Client: The target is the heavy-metal-associated domain-containing protein from Halarchaeum: MSYTSSRDDAAYERFELSVAGLEAAEESRVAQRVERAPGVREVRPDAAAGVVTLVAEGEVAVGDAEWILETAGYPVE

The starting antibody Fv, numbered sequentially along each chain, is: VH: QVQLVQSGAEVKKPGSSVKVSCKASGYRLTNFYVNWVRQAPGQGLEWIGQIDLDDGETNYNAKFQGRVTITVDKSTTTAYMELSSLRSEDTAVYFCAGYYWGFLSRALSYWGQGTTVTVSS VL: DIQMTQSPSSLSASVGDRVTITCKASQDIDGYLAWYQQKPGKAPKFLIYYADDLVWGVPDRFSGSGSGTDFTLTISSLQPEDFATYFCQQYYSLPTTFGQGTKLEIK

Predicted complex (target, then binder):
């Protein structure tokens, strides 16, 4: 199964994801990994607030971001 | 946590069918796929097919098309793989494995414990 | 179908050694490659996705690299518990396919 990203059709929206236990030392690594998801950008981790905010192109992109956080040890919610 | 729990071992005769179950729990209900992968003794992994637990959409490896049917019971969140016309070469451990549909998340992240199917005369 | 070829098929190494396992795809798969560890009688354990992103709980001594067709799994300082068979998987397109495996034996 092959995928094609459509940048011309995107409506980018801002999302805030709650992540328990995010450590300040991990913020940079987490942001780098989440930004690799197609259709995700402007990732801003905030360990003190326990959130990661991002701009994403639709539900699939947010889903990838959530999955990446989970596999990094920071499940959303 | 996502958990995949499979049915127990089976011993079958050539020409018969086997149906293996995979109960999924702890996942989001949308975009989660259950895959079936087998491993013959001393050999590598071979993908059989997949099913979307939400809408029942399937994709099969062409090698198994015509002998395999993958189904889901949404009320119990259980996927089933039925393989018919069994041969001795179908002796293997059958794993279910899951992923969320996405660009990066399609890696087989979650694995069941495996179900040994032995086909012997 | 995309073929995945692993090398070596087996190797023996000592605790503390640096071990490298390679996986070659028959066509460009971008970075859609995962690595798994499998011990006898167990399901594969998910180690790495997207060529080089380490799964939570996997020790830092494991790392991945590569893109396109050539990929590498490295264990920087081999430990006794790393005895296992290692598989790569491409998930660029269906059917998803696996390398034939690399059996790592510790002496």
């Amino acid at each position: 199964m092959s995928y094609t990203s459509s940048r011309d059709d995107a409506a980018y929206e801002r999302f805030e994801l709650s992540v328990a236990g995010l450590e300040a030392a991990e913020e940079s690594r987490v942001a780098q990994r989440v930004e690799r998801a197609p259709g995700v950008r402007e990732v801003r981790p905030d360990a003190a607030a326990g959130v990661v905010t991002l701009v994403a192109e639709g539900e699939v992109a947010v889903g990838d971001a959530e999955w990446i956080l989970e596999t990094a040890g920071y499940p959303v919610e | 946590q996502v958990q995949l729990v499979q049915s127990g071992a089976e011993v079958k005769k050539p020409g018969s069918s086997v149906k293996v179950s995979c109960k999924a729990s702890g996942y989001r209900l949308t975009n989660f796929y259950v895959n079936w992968v087998r491993q013959a003794p001393g050999q590598g992994l071979e993908w059989i097919g997949q099913i979307d637990l939400d809408d029942g959409e399937t994709n099969y490896n062409a090698k198994f098309q015509g002998r395999v049917t993958i189904t889901v019971d949404k009320s119990t969140t259980t996927a089933y793989m039925e393989l018919s016309s069994l041969r001795s070469e179908d002796t293997a451990v059958y794993f279910c494995a899951g992923y969320y549909w996405g660009f990066l998340s399609r890696a087989l992240s979650y694995w069941g414990q495996g179900t040994t199917v032995t086909v012997s005369s | 179908d995309i073929q995945m070829t692993q090398s070596p098929s087996s190797l023996s190494a000592s605790v503390g050694d640096r071990v490298t396992i390679t996986c070659k795809a028959s066509q460009d798969i971008d970075g859609y490659l995962a690595w798994y560890q499998q011990k006898p009688g167990k399901a594969p354990k998910f180690l790495i996705y997207y060529a080089d992103d380490l799964v939570w709980g996997v020790p830092d001594r494991f790392s991945g690299s590569g893109s396109g067709t050539d990929f590498t799994l490295t264990i920087s300082s081999l430990q006794p518990e790393d005895f296992a068979t290692y598989f790569c998987q491409q998930y660029y397109s269906l059917p998803t396919t696996f390398g034939q495996g690399t059996k790592l034996e510790i002496k």

Consultant: All structures and effects on binding here are a model's predictions, presumably reasonable but not measured.

Client: Is the VH G102E candidate a poorer binder than the starting design?

Consultant: Yes, it is predicted to be far poorer. This CDR-H3 glycine grazes the target's Y3, V60 and D64, while glutamate yields no reliable pose. A negative charge beside D64 is probably unwelcome.

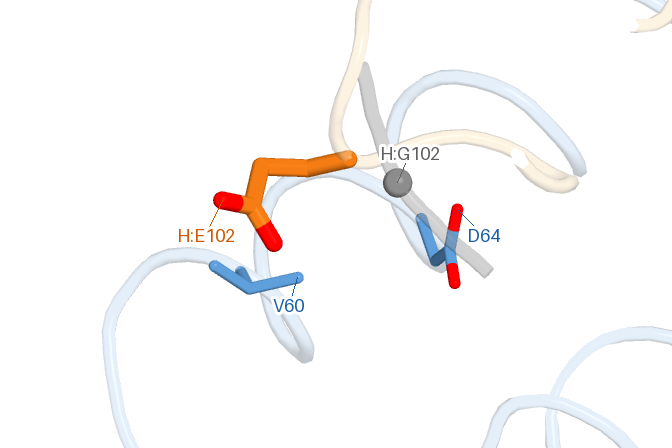
VH G102E overlaid on the earlier pose near target V60 and D64, with the old side chain gray, the new one orange and target residues blue. These views use one predicted model apiece and draw its polar contacts as dashes; the text follows the consensus of the predictions, so the two can differ.

Client: If we swap in VH G102W with VL L94V, does the binder hold on any differently?

Consultant: Yes, it is predicted to hold on better, and both mutations carry forward. The tryptophan packs against target V60, G63, D64 and W67, though VH L104 loses contact with A37 and I68. VL 94, in CDR-L3, makes no lasting contact before or after. The added packing is the likelier cause, but the pairing prevents firm credit.

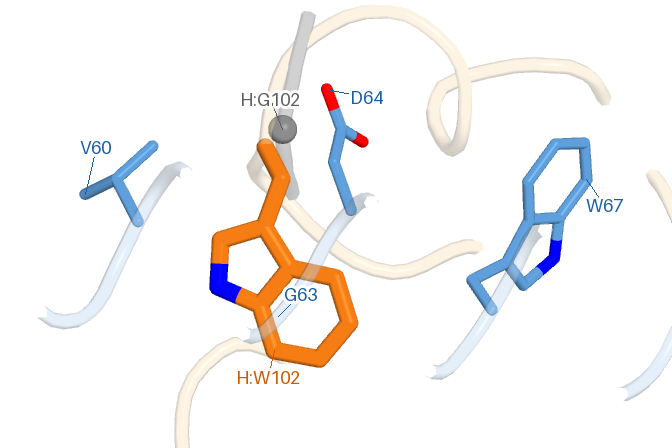
VH G102W with target V60, G63, D64 and W67.

Client: If we make VH Y110V, do we lose affinity?

Consultant: Yes, predicted affinity falls sharply. The CDR-H3 tyrosine hydrogen-bonds to target E70, which short, nonpolar valine cannot do, and VH S109 also loses its bond to W67. New packing by VH L104 and VL Y49 apparently cannot compensate.

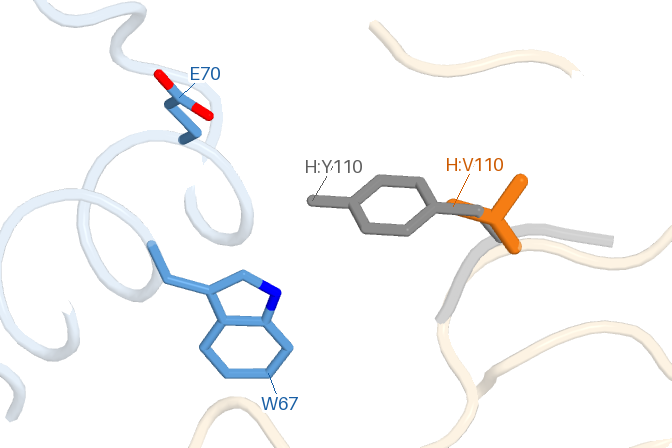
VH Y110V with target W67 and E70.

Client: I'd welcome your opinion on whether VL Y50R pushes affinity up or down.

Consultant: Far down, in the prediction. This CDR-L2 tyrosine rests against target R36, and with arginine no credible pose emerges. Bringing two positive charges together is a plausible cause.

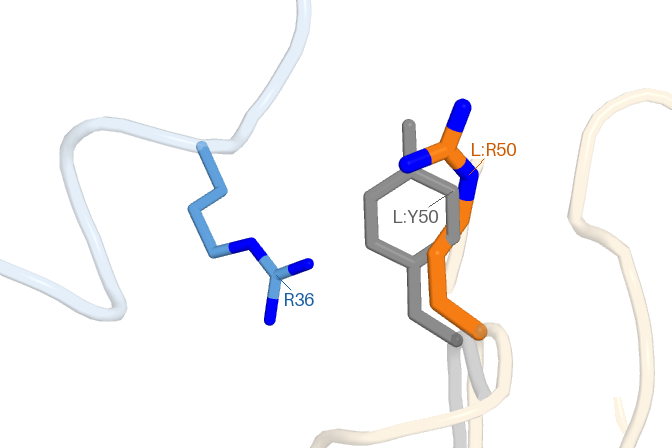
VL Y50R overlaid on the earlier pose beside target R36.

Client: Determine whether VH W101F/S109G retains, exceeds or falls short of the binding of the best design so far.

Consultant: It is predicted to fall far short, with no dependable pose. In CDR-H3, W101 has no stable target contact at this stage, while S109 hydrogen-bonds to target W67. Glycine removes that hydroxyl and may loosen the loop, but either mutation could be responsible.

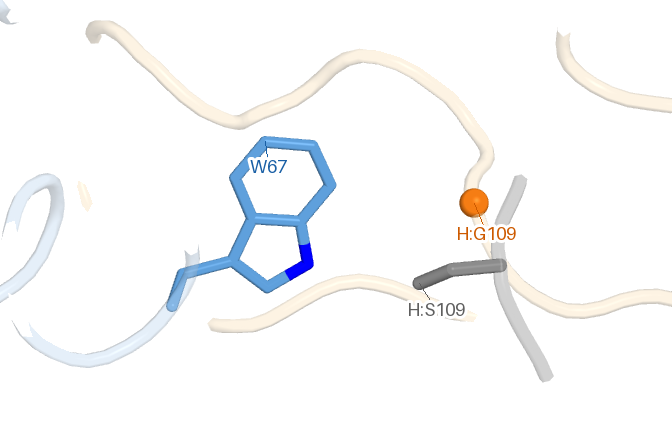
VH S109G with target W67.

Client: Does VL Y32L sacrifice binding strength?

Consultant: No, predicted strength improves, and the leucine stays. The CDR-L1 tyrosine only brushes target P38, and leucine makes no lasting contact, but the pose shifts. VH Y100 now packs on and hydrogen-bonds to E70, and VH L29 meets E66. Meanwhile VH R28 loses its salt bridge to E66, VH W102 its packing on D64, and VH F103 its packing on V60. The benefit seems indirect, perhaps from a better seating.

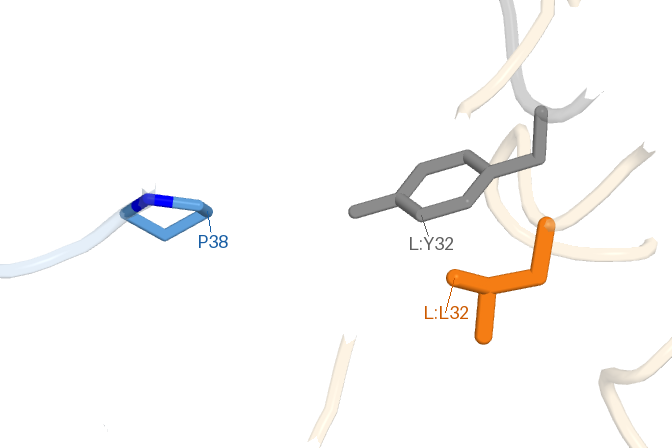
VL Y32L with target P38.

Client: Is the VH F103R candidate a poorer binder than the best design so far?

Consultant: No, it is a better binder in the model, and we build on it. This CDR-H3 position gives up packing on target P38 but keeps its backbone hydrogen bond to D64. VH Y110 replaces VH S109 in bonding to W67, and VL D53 packs against R33. Arginine may suit the acidic surroundings, though no salt bridge from it appears to explain the gain.

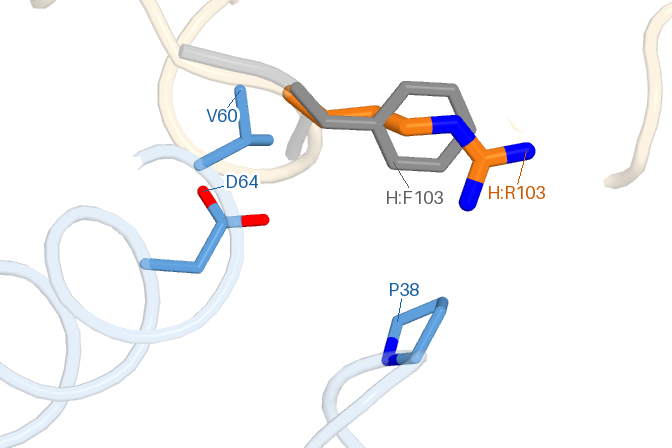
VH F103R with target P38, V60 and D64.

Client: If we swap in VH S105T/S109A, does the binder hold on any differently?

Consultant: Yes, it is expected to lose much of its hold. In CDR-H3, T105 still packs on target W67 but lacks the serine's backbone bond to D64, while position 109 only skims W67 either way. VH Y100 and Y110 both lose their bonds to E70. Threonine's branching might distort the loop, though the alanine could contribute.

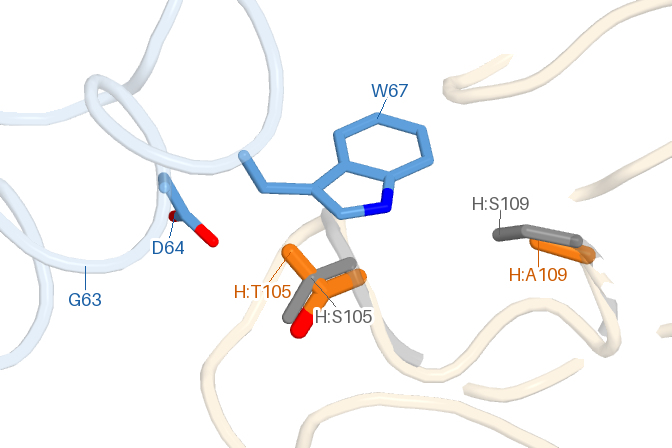
VH S105T/S109A with target G63, D64 and W67.

Client: If we make VH S105N with VL W56Y, do we lose affinity?

Consultant: Yes, computed affinity drops steeply, and no convincing pose remains. VH S105 sits against target D64 and W67, while VL W56 in CDR-L2 covers R29, V30, R33 and A72. Asparagine may crowd the first site, or tyrosine underfill the second.

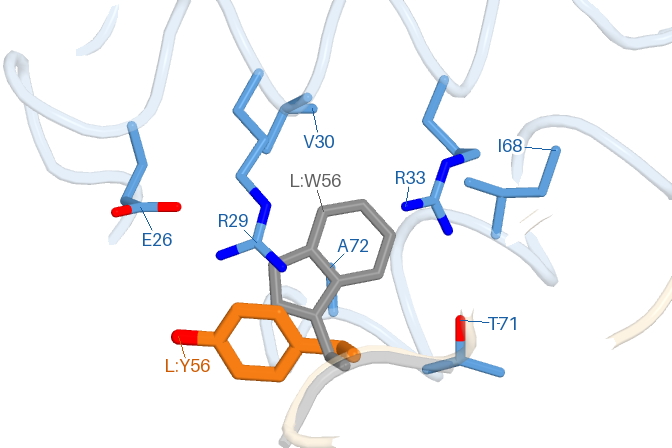
VL W56Y overlaid on the earlier pose among target E26, R29, V30, R33, I68, T71 and A72.

Client: What is your opinion on VH Y99M: affinity up or down?

Consultant: Neither direction, the prediction suggests, so we keep the tyrosine. Neither side chain at this CDR-H3 position steadily touches the target. VH Y110 loses its bond to W67 at no evident cost.

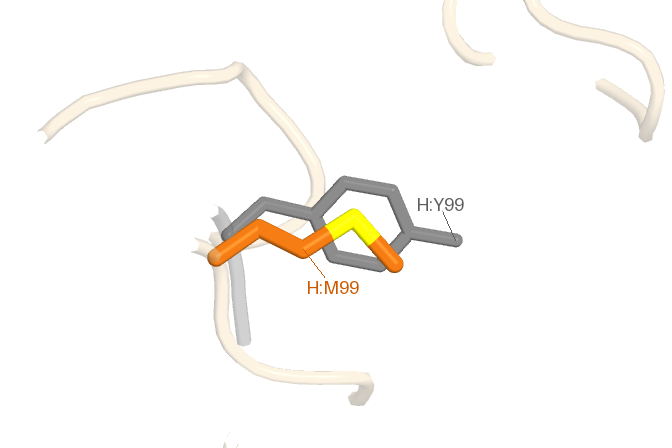
VH Y99M, with no target residue close enough to draw.

Client: Determine whether VL W56Q retains, exceeds or falls short of the binding of the best design so far.

Consultant: It falls short in the model. Glutamine hydrogen-bonds to the target backbone at A72 and G73 and still packs on A72, but abandons R29, V30 and R33. VH Y100 and Y110 also lose their bonds to E70, and Y110 its bond to W67. A broad ring seems worth more here than new polar contacts.

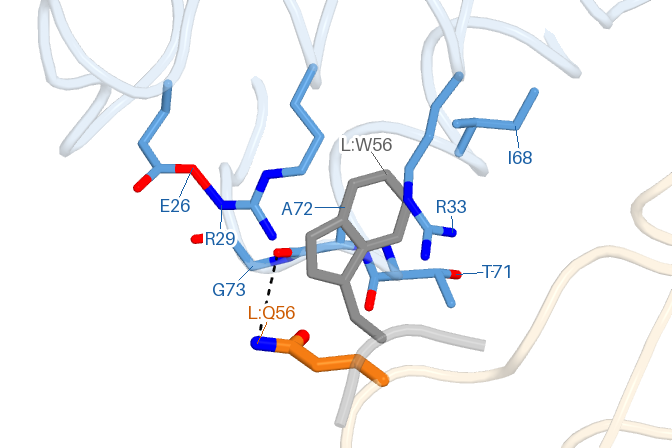
VL W56Q with target E26, R29, R33, I68, T71, A72 and G73.

Client: Does VH S105Y with VL L54N sacrifice binding strength?

Consultant: Yes, a great deal of predicted strength, leaving no reliable pose. Tyrosine may be too bulky where the serine meets target D64 and W67. However, VL L54 in CDR-L2 bonds to R33 through its backbone, and asparagine could disturb that too.

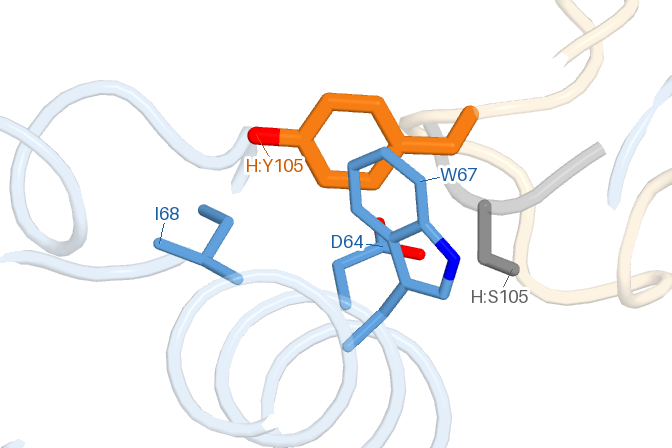
VH S105Y with target D64, W67 and I68.

Client: Is the VL D52W candidate a poorer binder than the best design so far?

Consultant: No, it is predicted to be equivalent, and the aspartate stays. Its salt bridge from CDR-L2 to target R36 gives way to a glancing contact, while VL W56 gains packing on I68. That bridge looks dispensable, perhaps because VL D53 is also beside R36.

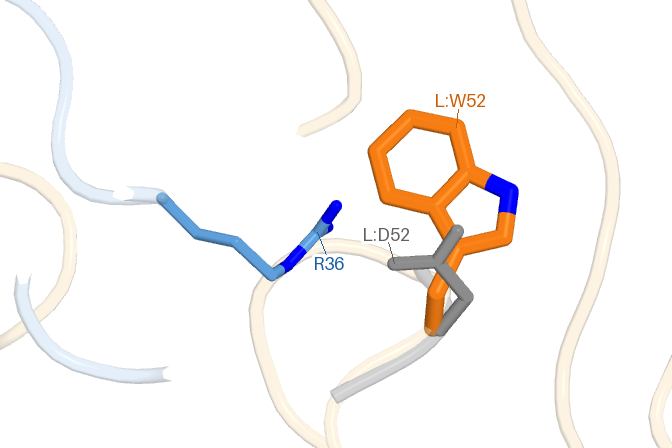
VL D52W with target R36.

Client: If we swap in VH R103K with VL L54F, does the binder hold on any differently?

Consultant: Yes, its modelled hold weakens. Lysine keeps the backbone bond to target D64 and packs on P38. Phenylalanine loses the backbone bond to R33, only grazing R29, R33 and T71. The bonds from VH Y100 to E70 and VH Y110 to W67 also go, despite new VL packing on T71. The lost bonds may explain it, but neither mutation is isolated.

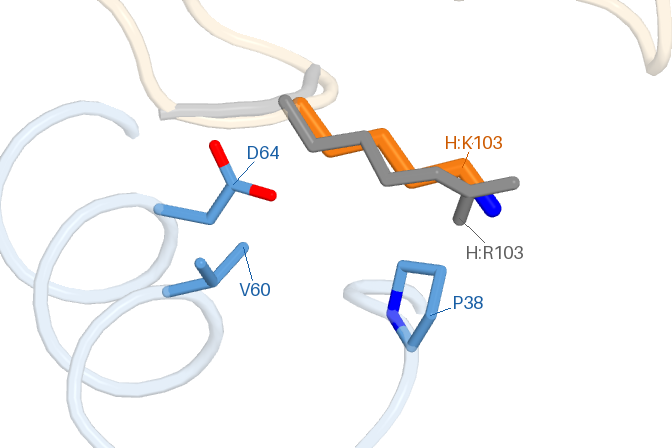
VH R103K with target P38, V60 and D64.

Client: If we make VL Y49G, do we lose affinity?

Consultant: Yes, predicted affinity collapses, with no trustworthy pose. This framework tyrosine hydrogen-bonds to target R33 and packs against W67. Glycine can replace neither hydroxyl nor ring, and probably leaves a cavity.

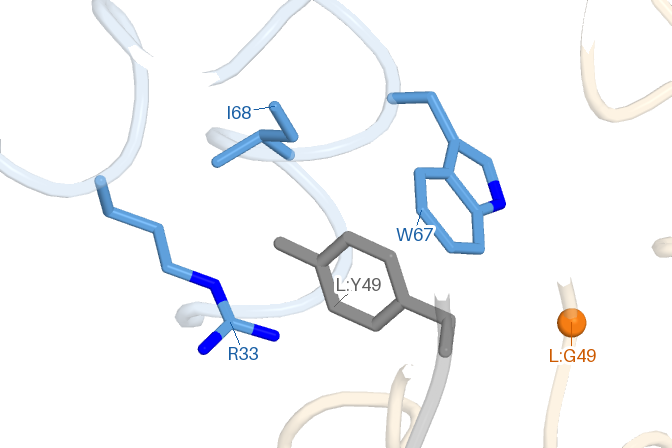
VL Y49G with target R33, W67 and I68.

Client: I'd welcome your opinion on VL Y50R again, now in the best design so far. Up or down?

Consultant: The prediction is again far down. Tyrosine now packs on target P38, as does arginine, but VH S105 loses its backbone bond to D64 and VL D53 its packing on R33. New contacts from VH R103 and S109 do not rescue it. Repulsion from nearby R36 would fit both results.

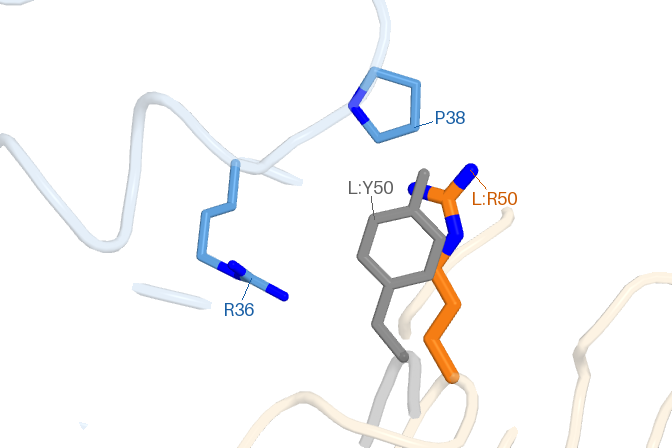
VL Y50R with target R36 and P38.

Client: Determine whether VH R28T/W102G retains, exceeds or falls short of the binding of the best design so far.

Consultant: It is computed to fall far short, without a credible pose. R28 in CDR-H1 no longer has a lasting target contact, whereas W102 packs on target V60 and G63. Losing that ring is the likelier cause, though the threonine cannot be cleared.

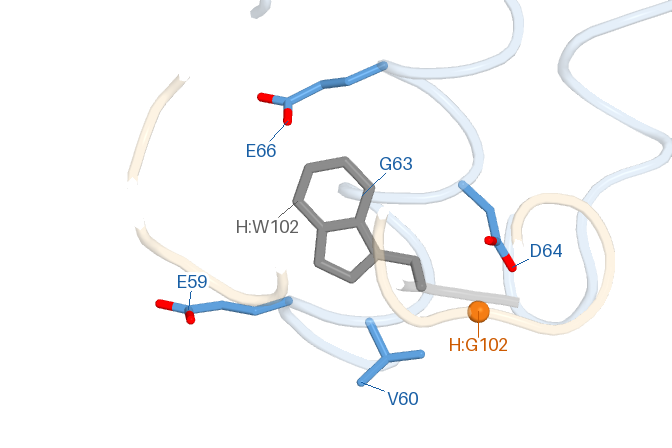
VH W102G with target E59, V60, G63, D64 and E66.

Client: Which design is best overall?

Consultant: The one combining VH G102W/F103R and VL Y32L/L94V, predicted to bind far better than the start, with a confidently modelled interface: VH: QVQLVQSGAEVKKPGSSVKVSCKASGYRLTNFYVNWVRQAPGQGLEWIGQIDLDDGETNYNAKFQGRVTITVDKSTTTAYMELSSLRSEDTAVYFCAGYYWWRLSRALSYWGQGTTVTVSS VL: DIQMTQSPSSLSASVGDRVTITCKASQDIDGLLAWYQQKPGKAPKFLIYYADDLVWGVPDRFSGSGSGTDFTLTISSLQPEDFATYFCQQYYSVPTTFGQGTKLEIK

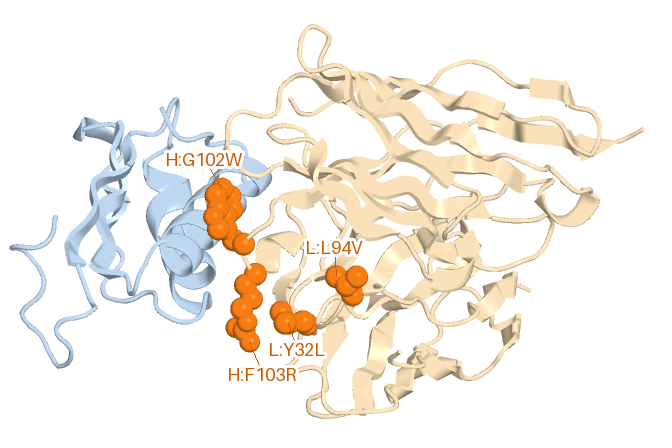
The whole final complex, with the target pale blue, the binder pale orange and side chains differing from the start as orange spheres.

Client: What does this target want from a binder?

Consultant: The predictions favor CDR-H3 against the helix bearing target D64, W67 and E70. Backbone bonds from VH 103 to 105 hold D64, with arginine at 103, leucine at 104 and, apparently, a small serine at 105. Tyrosines at VH 100 and 110 bond to E70, and tryptophans at VH 101 and 102 cover V60.

On the VL side, they favor aromatic F46 and Y49 against target W67, Y50 by P38, and a broad W56 over R29, V30, R33 and A72. VL D53 supplies a negative charge for R33 and R36, the backbone of VL L54 bonds to R33, and leucine is preferred to tyrosine at VL 32. VH 99 and VL 52 each tolerate the replacement tried.

They disfavor an acid at VH 102, arginine at VL 50, and trading the rings at VH 110, VL 49 or VL 56 for smaller side chains.